# Varying an Antibody Fv Against a Bacteriophage Protein

The site on this bacteriophage protein poses a mixed chemical problem. Lysine and arginine side chains share it with aromatic rings, a glutamate and exposed backbone groups. A binder has to fit these different surfaces while compensating for the water it strips from each polar group.

Target sequence: MRIITRKKPAFMELFQTGVLIRIAAVKTEDGGWRLFGVWRDKDIAVFVEAARGGIREWSGLDYLAGFVASCGISLWEVHNKTERQGPV

Starting Fv: VH: EVTLKESGPALVKPTQTLTLTCTFSGFSLSTSDVGVGWIRQPPGKALEWLANIGIRDRKVYNPSLKNRLTISKDTSKNQVVLTMTNMDPVDTATYYCARVYNLGLSVWGQGTMVTVSS VL: DIQMTQSPSSLSASVGDRVTITCLASEDIDDELAWYQQKPGKAPKLLIYAADTLESGVPSRFSGSGSGTDYTLTISSLQPEDFATYYCQQSEHVPLTFGGGTKVEIK

Here is the predicted structure of the unmutated complex.
Amino acid sequence: MRIITRKKPAFMELFQTGVLIRIAAVKTEDGGWRLFGVWRDKDIAVFVEAARGGIREWSGLDYLAGFVASCGISLWEVHNKTERQGPV
Amino acid sequence: EVTLKESGPALVKPTQTLTLTCTFSGFSLSTSDVGVGWIRQPPGKALEWLANIGIRDRKVYNPSLKNRLTISKDTSKNQVVLTMTNMDPVDTATYYCARVYNLGLSVWGQGTMVTVSS
Amino acid sequence: DIQMTQSPSSLSASVGDRVTITCLASEDIDDELAWYQQKPGKAPKLLIYAADTLESGVPSRFSGSGSGTDYTLTISSLQPEDFATYYCQQSEHVPLTFGGGTKVEIK
Repeated sequence: MRIITRKKPAFMELFQTGVLIRIAAVKTEDGGWRLFGVWRDKDIAVFVEAARGGIREWSGLDYLAGFVASCGISLWEVHNKTERQGPV
Repeated sequence: EVTLKESGPALVKPTQTLTLTCTFSGFSLSTSDVGVGWIRQPPGKALEWLANIGIRDRKVYNPSLKNRLTISKDTSKNQVVLTMTNMDPVDTATYYCARVYNLGLSVWGQGTMVTVSS
Repeated sequence: DIQMTQSPSSLSASVGDRVTITCLASEDIDDELAWYQQKPGKAPKLLIYAADTLESGVPSRFSGSGSGTDYTLTISSLQPEDFATYYCQQSEHVPLTFGGGTKVEIK
């Protein structure tokens, strides 16, 4: 699966237009969290990008839940398996 | 020119339901980059966010007011409606609607004062 | 909830002074910070969004800076029309939250 990143406004637009069919959080090796969506009919995962670049990470799941809610996302998954990818 | 105007009752009794209407012009809720939000301000106090509504009827509410708020829109009338149940004197405030653009509240209505008293 | 701690709560300054107002978020808000100006009896007016982007029509004496948890509004040369209360607001996390405000009084 290819990995791309989008900053919050673009990520929200992809979600709002129905392009992203699955929103999921994954835990990093450092105990933080990343959020991605799966692009419909493509082998692409879209990660939320930080304003200053790179994949956005949250220090706790409760903070990530607040972000997810701010995007208007009501249904999402949490994957407790540690992602084995290094920093992007 | 973008404008918004709040309308609704100035006085509400405790336990009653408040219904506020935001009538706007100069933009449409049919695009993905705009929304309408509701904010309140008790007299002499800081601002408190209540709810946003955007394209595809996406809604986001302040969790501290859960089960009391309902936000809806009528795109054909350029209106957004906020309903708040079980009003209490602590809900006395000026209520504003504002255009949400680029994750900021870019244009505000003038506000409407709502007093909740017996 | 993200607490937005704004300081100072009030200040007095002279016309021409440089004024700095700070806003501290209790968690990284990733530049999702806006600044508003509110005059007595009026609705707030957006000054700055995305931490440092000046809203159209806002005078260039206003600027925003910061990242992560620490953000600053600066008025480079205070004008008589700048007496108002200023609020910061984060939009990264629900609930969206405002700072407590900073009242700026002109001497």

HC and LC denote the binder's heavy and light chains, each numbered sequentially rather than by an antibody convention. Every structure and binding verdict here comes from computation, not experiment. Each round makes one change to the working design, the best variant so far.

## Round 1: LC D31G

LC Asp31, in CDR-L1, rests against target Ala51 and forms a salt bridge with target Arg52. Replacing it with glycine gives a far poorer predicted binder.

The variant cannot be placed reliably on the target, so its contacts are unknown. Losing the charge pair and loosening the loop are both plausible causes. Aspartate stays.

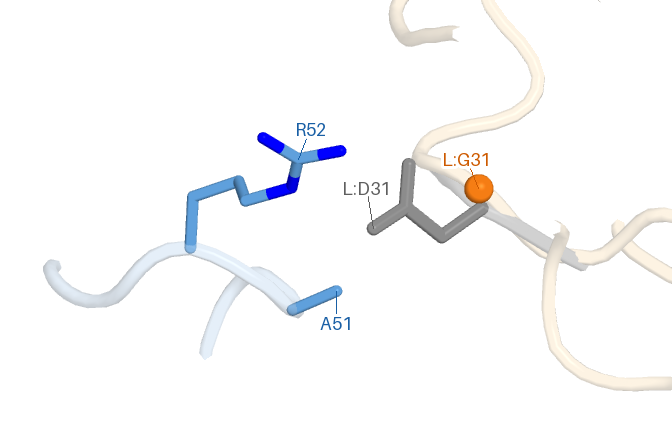
LC D31G is laid onto the earlier design's pose near target Ala51 and Arg52, with the old side chain gray, the new residue orange and target residues blue. Throughout, dashed lines are the polar contacts of just the one model drawn; the discussion ignores those that don't recur across predictions.

## Round 2: HC R56Q

In CDR-H2, HC Arg56 hydrogen-bonds to the backbone of target Gln16 and touches target Thr17. The glutamine variant is a comparable predicted binder and is not adopted.

Glutamine keeps the backbone bond but loses the threonine contact, suggesting that hydrogen bonding matters more here than positive charge.

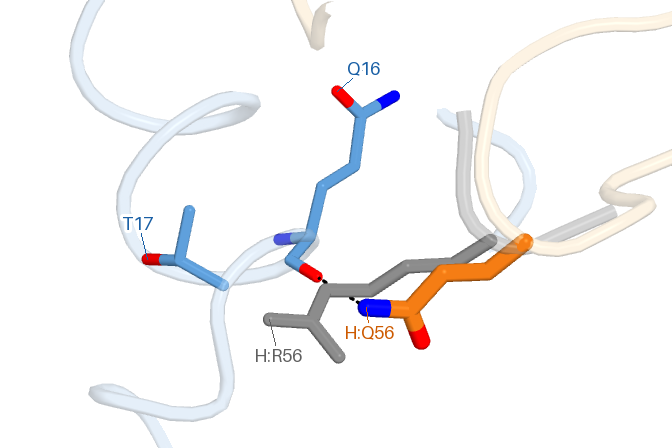
HC R56Q is shown with target Gln16 and Thr17.

## Round 3: LC E92D

LC Glu92, in CDR-L3, engages the target through a salt bridge to Arg56, a hydrogen bond to Trp58 and contact with Phe67, while its backbone bonds to Ser70. Shortened to aspartate, it yields neither a better nor a poorer predicted binder.

The salt bridge and backbone bond survive, but the aromatic contacts go, as does LC Asp28's bridge to target Arg56. Keeping the charge appears to be enough in this setting. The working design retains glutamate.

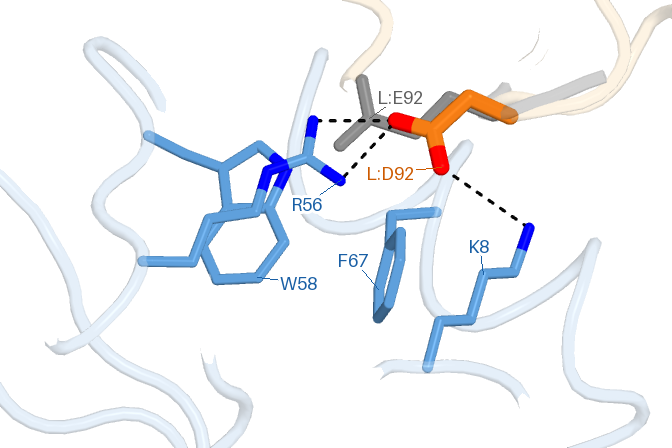
LC E92D appears among target Lys8, Arg56, Trp58 and Phe67.

## Round 4: HC R58I

HC Arg58, in CDR-H2, lies against target Phe15 and Gln16 and hydrogen-bonds to their backbone. With isoleucine, the Fv is a better predicted binder and becomes the working design.

HC Ile58 contacts target Gln16 and Gly72, and LC Glu27 gains a hydrogen bond to target Tyr63. A compact nonpolar side chain may cost less to bury and immobilize than arginine, outweighing the lost bonds.

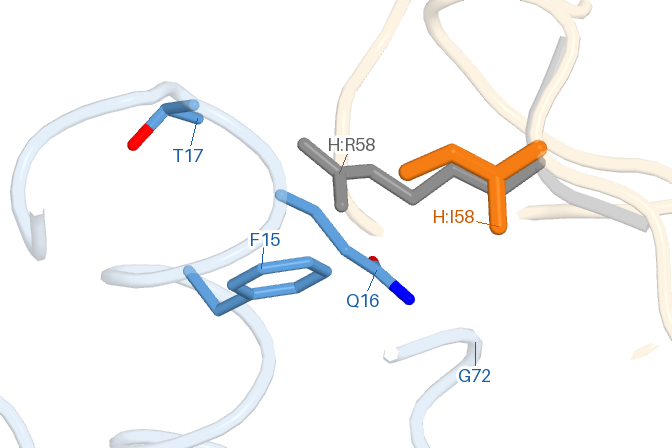
HC R58I is drawn beside target Phe15, Gln16, Thr17 and Gly72.

## Round 5: LC D30N

LC Asp30, in CDR-L1, nestles against the target's Ala50, Ala51 and Arg56, bonding to the Ala51 backbone and pairing with the arginine's charge. Its neutral counterpart, asparagine, makes a poorer predicted binder.

The amide keeps the backbone bond and still touches target Arg56, but the salt bridge and alanine packing disappear. Since the shapes are similar, charge is the likely difference. Aspartate remains.

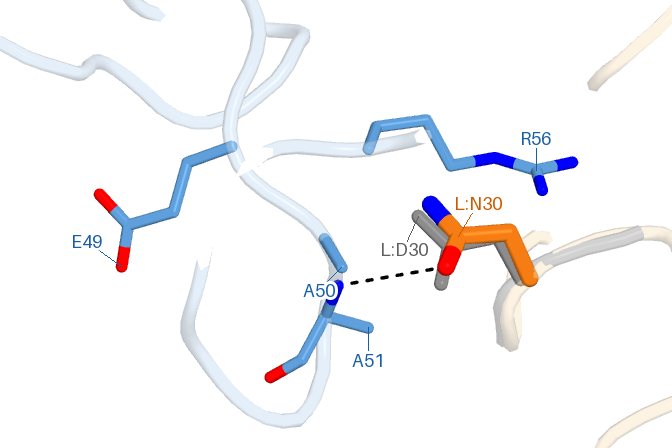
LC D30N is shown with target Glu49, Ala50, Ala51 and Arg56.

## Round 6: LC V94F

LC Val94, in CDR-L3, shares a backbone-to-backbone hydrogen bond with target Gly66 and sits against target Ala69 and Ser70. The phenylalanine variant is a far poorer predicted binder and is set aside.

No dependable model of the complex emerges. With the binder's backbone so close to a target helix, there may be too little room for a ring.

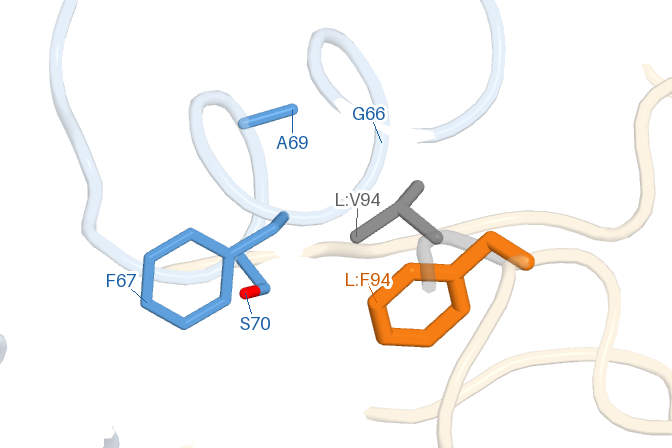
LC V94F appears beside target Gly66, Phe67, Ala69 and Ser70.

## Round 7: HC D33N

HC Asp33, in CDR-H1, has no consistent contact with the target. Changing it to asparagine produces a far better predicted binder, which is carried forward.

HC Asn33 hydrogen-bonds to the backbone of target Pro9, and its own backbone bonds to target Gln16. HC Ile58 picks up contact with target Phe15, while HC Ser32 loses its hydrogen bond to target Glu13. Unlike aspartate, asparagine can donate a hydrogen bond to a backbone carbonyl, which probably helps. Removing a negative charge near target Glu13 may also relieve repulsion.

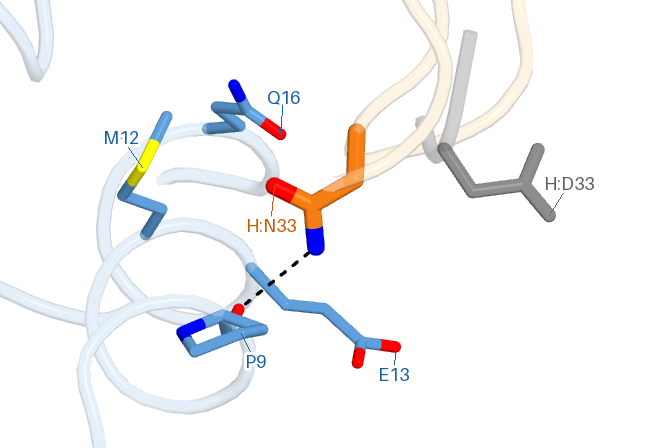
HC D33N is drawn with target Pro9, Met12, Glu13 and Gln16.

## Round 8: LC H93Y

LC His93, in CDR-L3, touches target Tyr63 and Gly66 and hydrogen-bonds to the former's backbone. Tyrosine here makes a better predicted binder and joins the working design.

The new ring contacts target Trp58, Tyr63, Gly66 and Phe67, with hydrogen bonds to target Arg56 and Trp58. Elsewhere, HC Asn33, Asn102 and Leu103 gain contact with target Met12, Pro9 and Ser70, respectively. LC Glu27 gives up its bond to target Ser59, and LC Asp28 its salt bridge and backbone bond to target Arg56. Fuller packing of the aromatic patch seems to outweigh these losses.

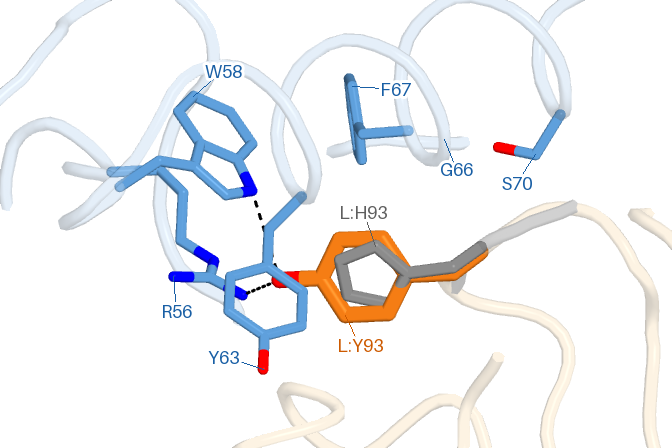
LC H93Y appears among target Arg56, Trp58, Tyr63, Gly66 and Phe67.

## Round 9: HC S32M

HC Ser32, in CDR-H1, now simply leans on target Glu13. Methionine gives a roughly equivalent predicted binder, so serine stays.

The longer side chain also reaches target Thr17. HC Asn33 and Arg56 add interactions with target Gln16, but HC Arg56 loses a bond to the backbone of target Phe15. These shifts may cancel out.

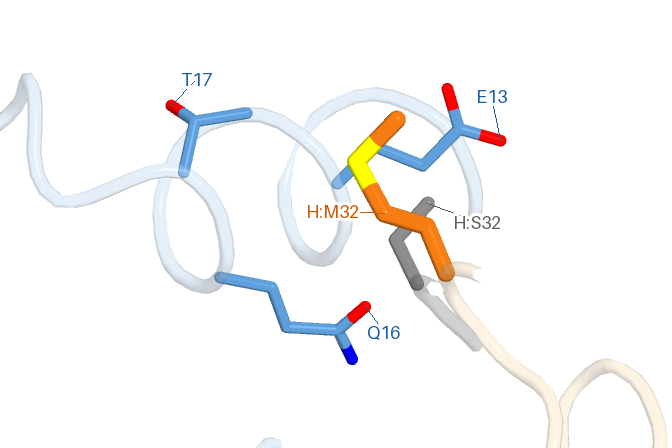
HC S32M is shown beside target Glu13, Gln16 and Thr17.

## Round 10: LC Y93I

LC Tyr93 spans the aromatic patch and hydrogen-bonds to target Arg56 and Trp58. A poorer predicted binder results when isoleucine takes its place.

Only contacts with target Tyr63 and Gly66 remain at this position. LC Glu27 and Asp28 recover their earlier bonds, while the HC contacts gained in round 8 vanish. This reversal suggests that tyrosine's reach and hydroxyl supply something hydrophobicity alone cannot. Tyrosine is kept.

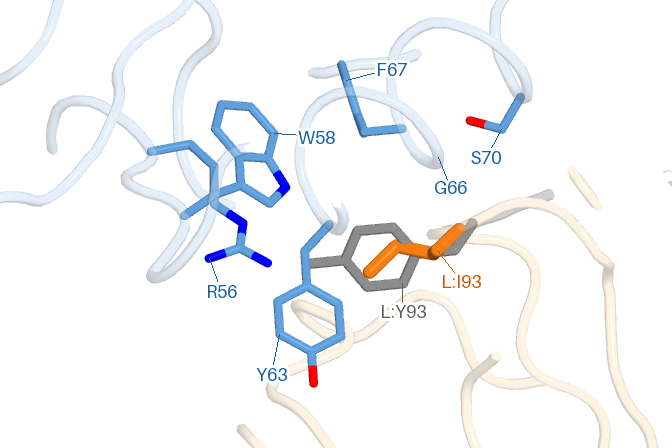
LC Y93I is drawn with target Arg56, Trp58, Tyr63, Gly66 and Phe67.

## Round 11: LC E92Q

LC Glu92 now forms salt bridges with target Lys8 and Arg56, touches target Phe67, and bonds through its backbone to target Lys8 and Ser70. The glutamine variant is a poorer predicted binder and is dropped.

It holds only the contacts with target Phe67 and Ser70, and the HC contacts from round 8 are lost. Glutamine nearly matches glutamate in shape, which points to the missing charge.

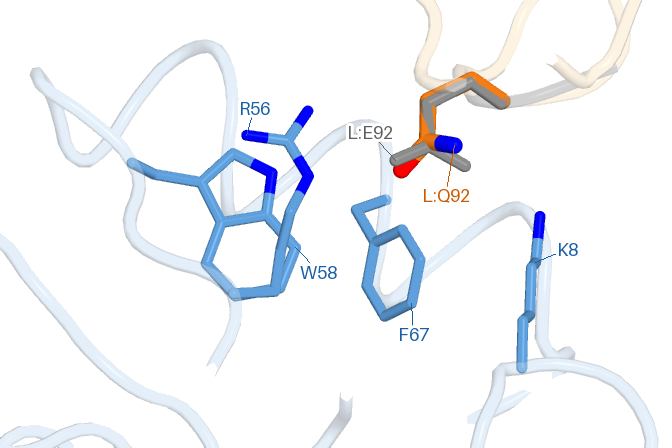
LC E92Q appears with target Lys8, Arg56, Trp58 and Phe67.

## Round 12: HC S32T

Threonine adds a methyl group to HC Ser32, which touches target Glu13. As a predicted binder, the variant is on a par with the working design, which stands.

The glutamate contact persists, while HC Asn33 trades contact with target Met12 for a hydrogen bond to target Gln16. Taken with methionine, this suggests a tolerant position.

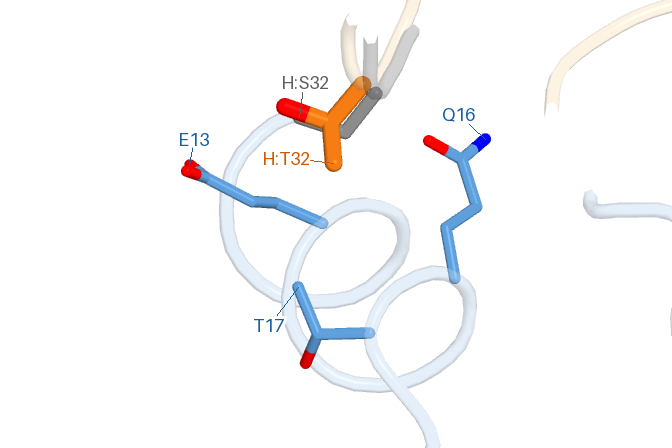
HC S32T is shown near target Glu13, Gln16 and Thr17.

## Round 13: LC E92R

Arginine reverses the charge of LC Glu92, the partner of target Lys8 and Arg56. The result is a far poorer predicted binder, and glutamate stays.

The modelled complex is too uncertain for contacts to be read. Repulsion from those basic target residues, perhaps with crowding, is a reasonable inference.

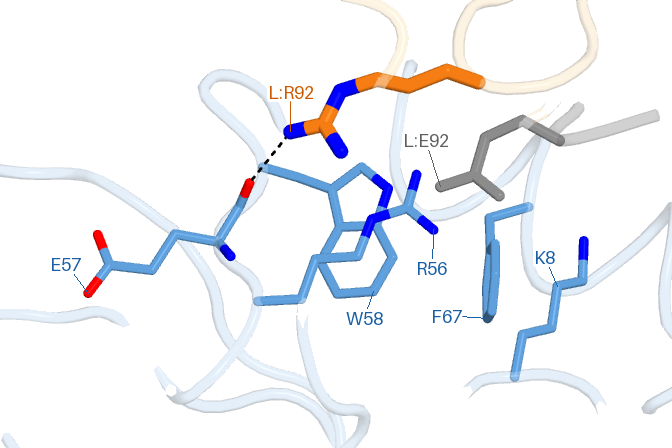
LC E92R is drawn among target Lys8, Arg56, Glu57, Trp58 and Phe67.

## Round 14: LC E92I

Besides its salt bridges, LC Glu92 makes contact with the ring of target Phe67. Substituting branched, nonpolar isoleucine yields a far poorer predicted binder, which is not kept.

The ring contact and the backbone bond to target Ser70 remain, but the bridges go. HC Asn33 and Leu103 part from target Met12, and HC Asn102 from target Pro9. LC Glu32 pairs with target Lys8, apparently without making up for the lost carboxylate.

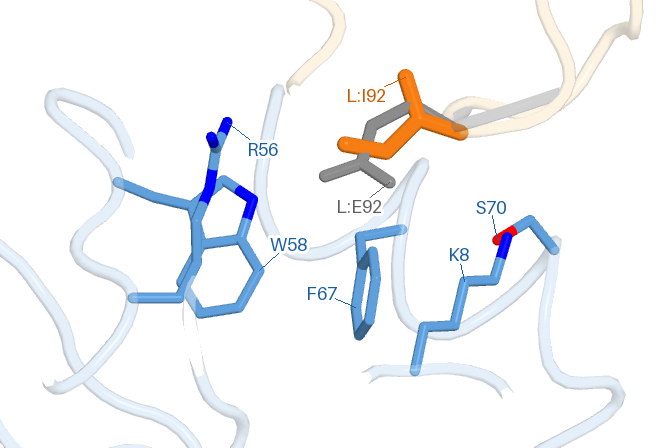
LC E92I appears beside target Lys8, Arg56, Trp58, Phe67 and Ser70.

## Round 15: LC V94W

Tryptophan replaces LC Val94, which adjoins target Ala69 and Ser70 and shares a backbone bond with target Gly66. This Fv is a far poorer predicted binder, so valine remains.

Tryptophan preserves those interactions and adds packing against target Gly66, so the contacts do not explain the result. Strain from excess bulk would fit both this variant and phenylalanine.

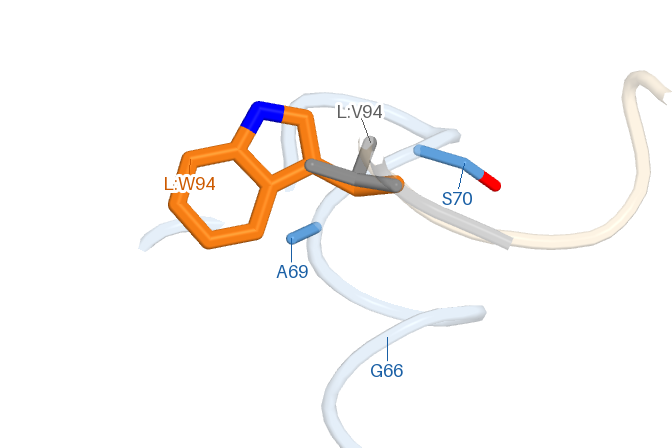
LC V94W is shown with target Gly66, Ala69 and Ser70.

## Round 16: LC E92L

Leucine is close in size to LC Glu92, which bridges target Lys8 and Arg56, and it branches farther from the backbone than isoleucine. It gives a far poorer predicted binder and is not adopted.

Contacts with target Phe67 and Ser70 persist, and LC Glu32 again pairs with target Lys8, but the original bridges and the HC contacts from round 8 disappear. Leucine and isoleucine probably fare worse than glutamine because they offer the nearby charges no polar side chain at all.

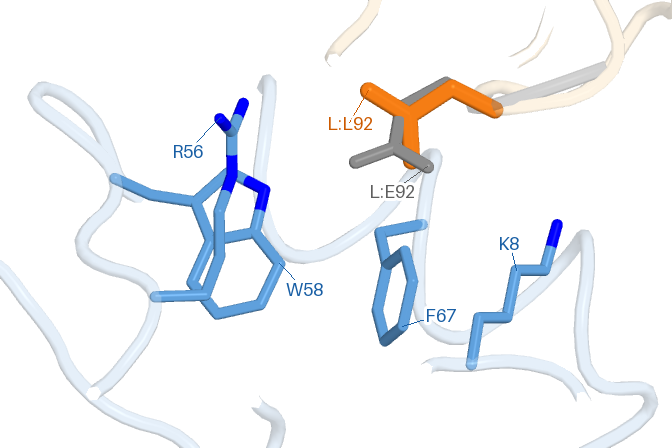
LC E92L is drawn with target Lys8, Arg56, Trp58 and Phe67.

## The resulting design and the target's preferences

The best design combines HC D33N, HC R58I and LC H93Y. It is a far better predicted binder than the start, with a confidently modelled interface.

Final Fv: VH: EVTLKESGPALVKPTQTLTLTCTFSGFSLSTSNVGVGWIRQPPGKALEWLANIGIRDIKVYNPSLKNRLTISKDTSKNQVVLTMTNMDPVDTATYYCARVYNLGLSVWGQGTMVTVSS VL: DIQMTQSPSSLSASVGDRVTITCLASEDIDDELAWYQQKPGKAPKLLIYAADTLESGVPSRFSGSGSGTDYTLTISSLQPEDFATYYCQQSEYVPLTFGGGTKVEIK

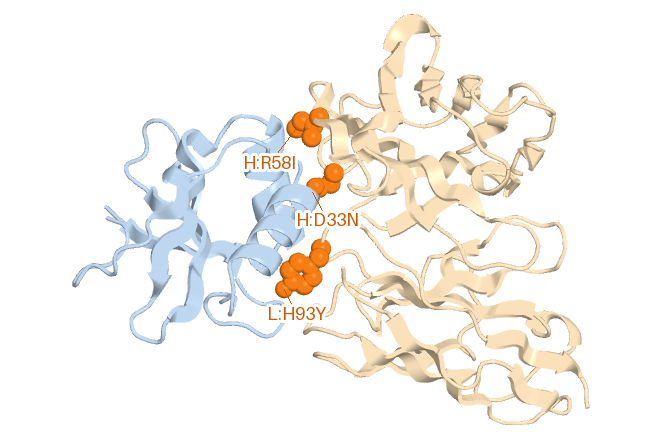
The whole final complex shows the target in pale blue and the binder in pale orange, with side chains that differ from the start as orange spheres.

The predictions favor acidic side chains opposite the target's basic ones: LC Asp30 for target Arg56, LC Asp31 for target Arg52, and LC Glu92 for target Lys8 and Arg56. Aspartate is comparable at LC 92, though tried only in the starting design. Next door, they favor tyrosine at LC 93 for the aromatic patch and a small residue, valine, at LC 94 against the helix.

Along the target stretch from Pro9 to Gln16, the preferred changes remove charge, placing a neutral hydrogen-bond donor at HC 33 and a compact nonpolar side chain at HC 58. HC 56 accepts arginine or glutamine, and HC 32 accepts serine, threonine or methionine. For predicted binding, the things to avoid are losing the acids at LC 30, 31 or 92, trading the LC 93 ring for isoleucine, and putting a bulky aromatic at LC 94.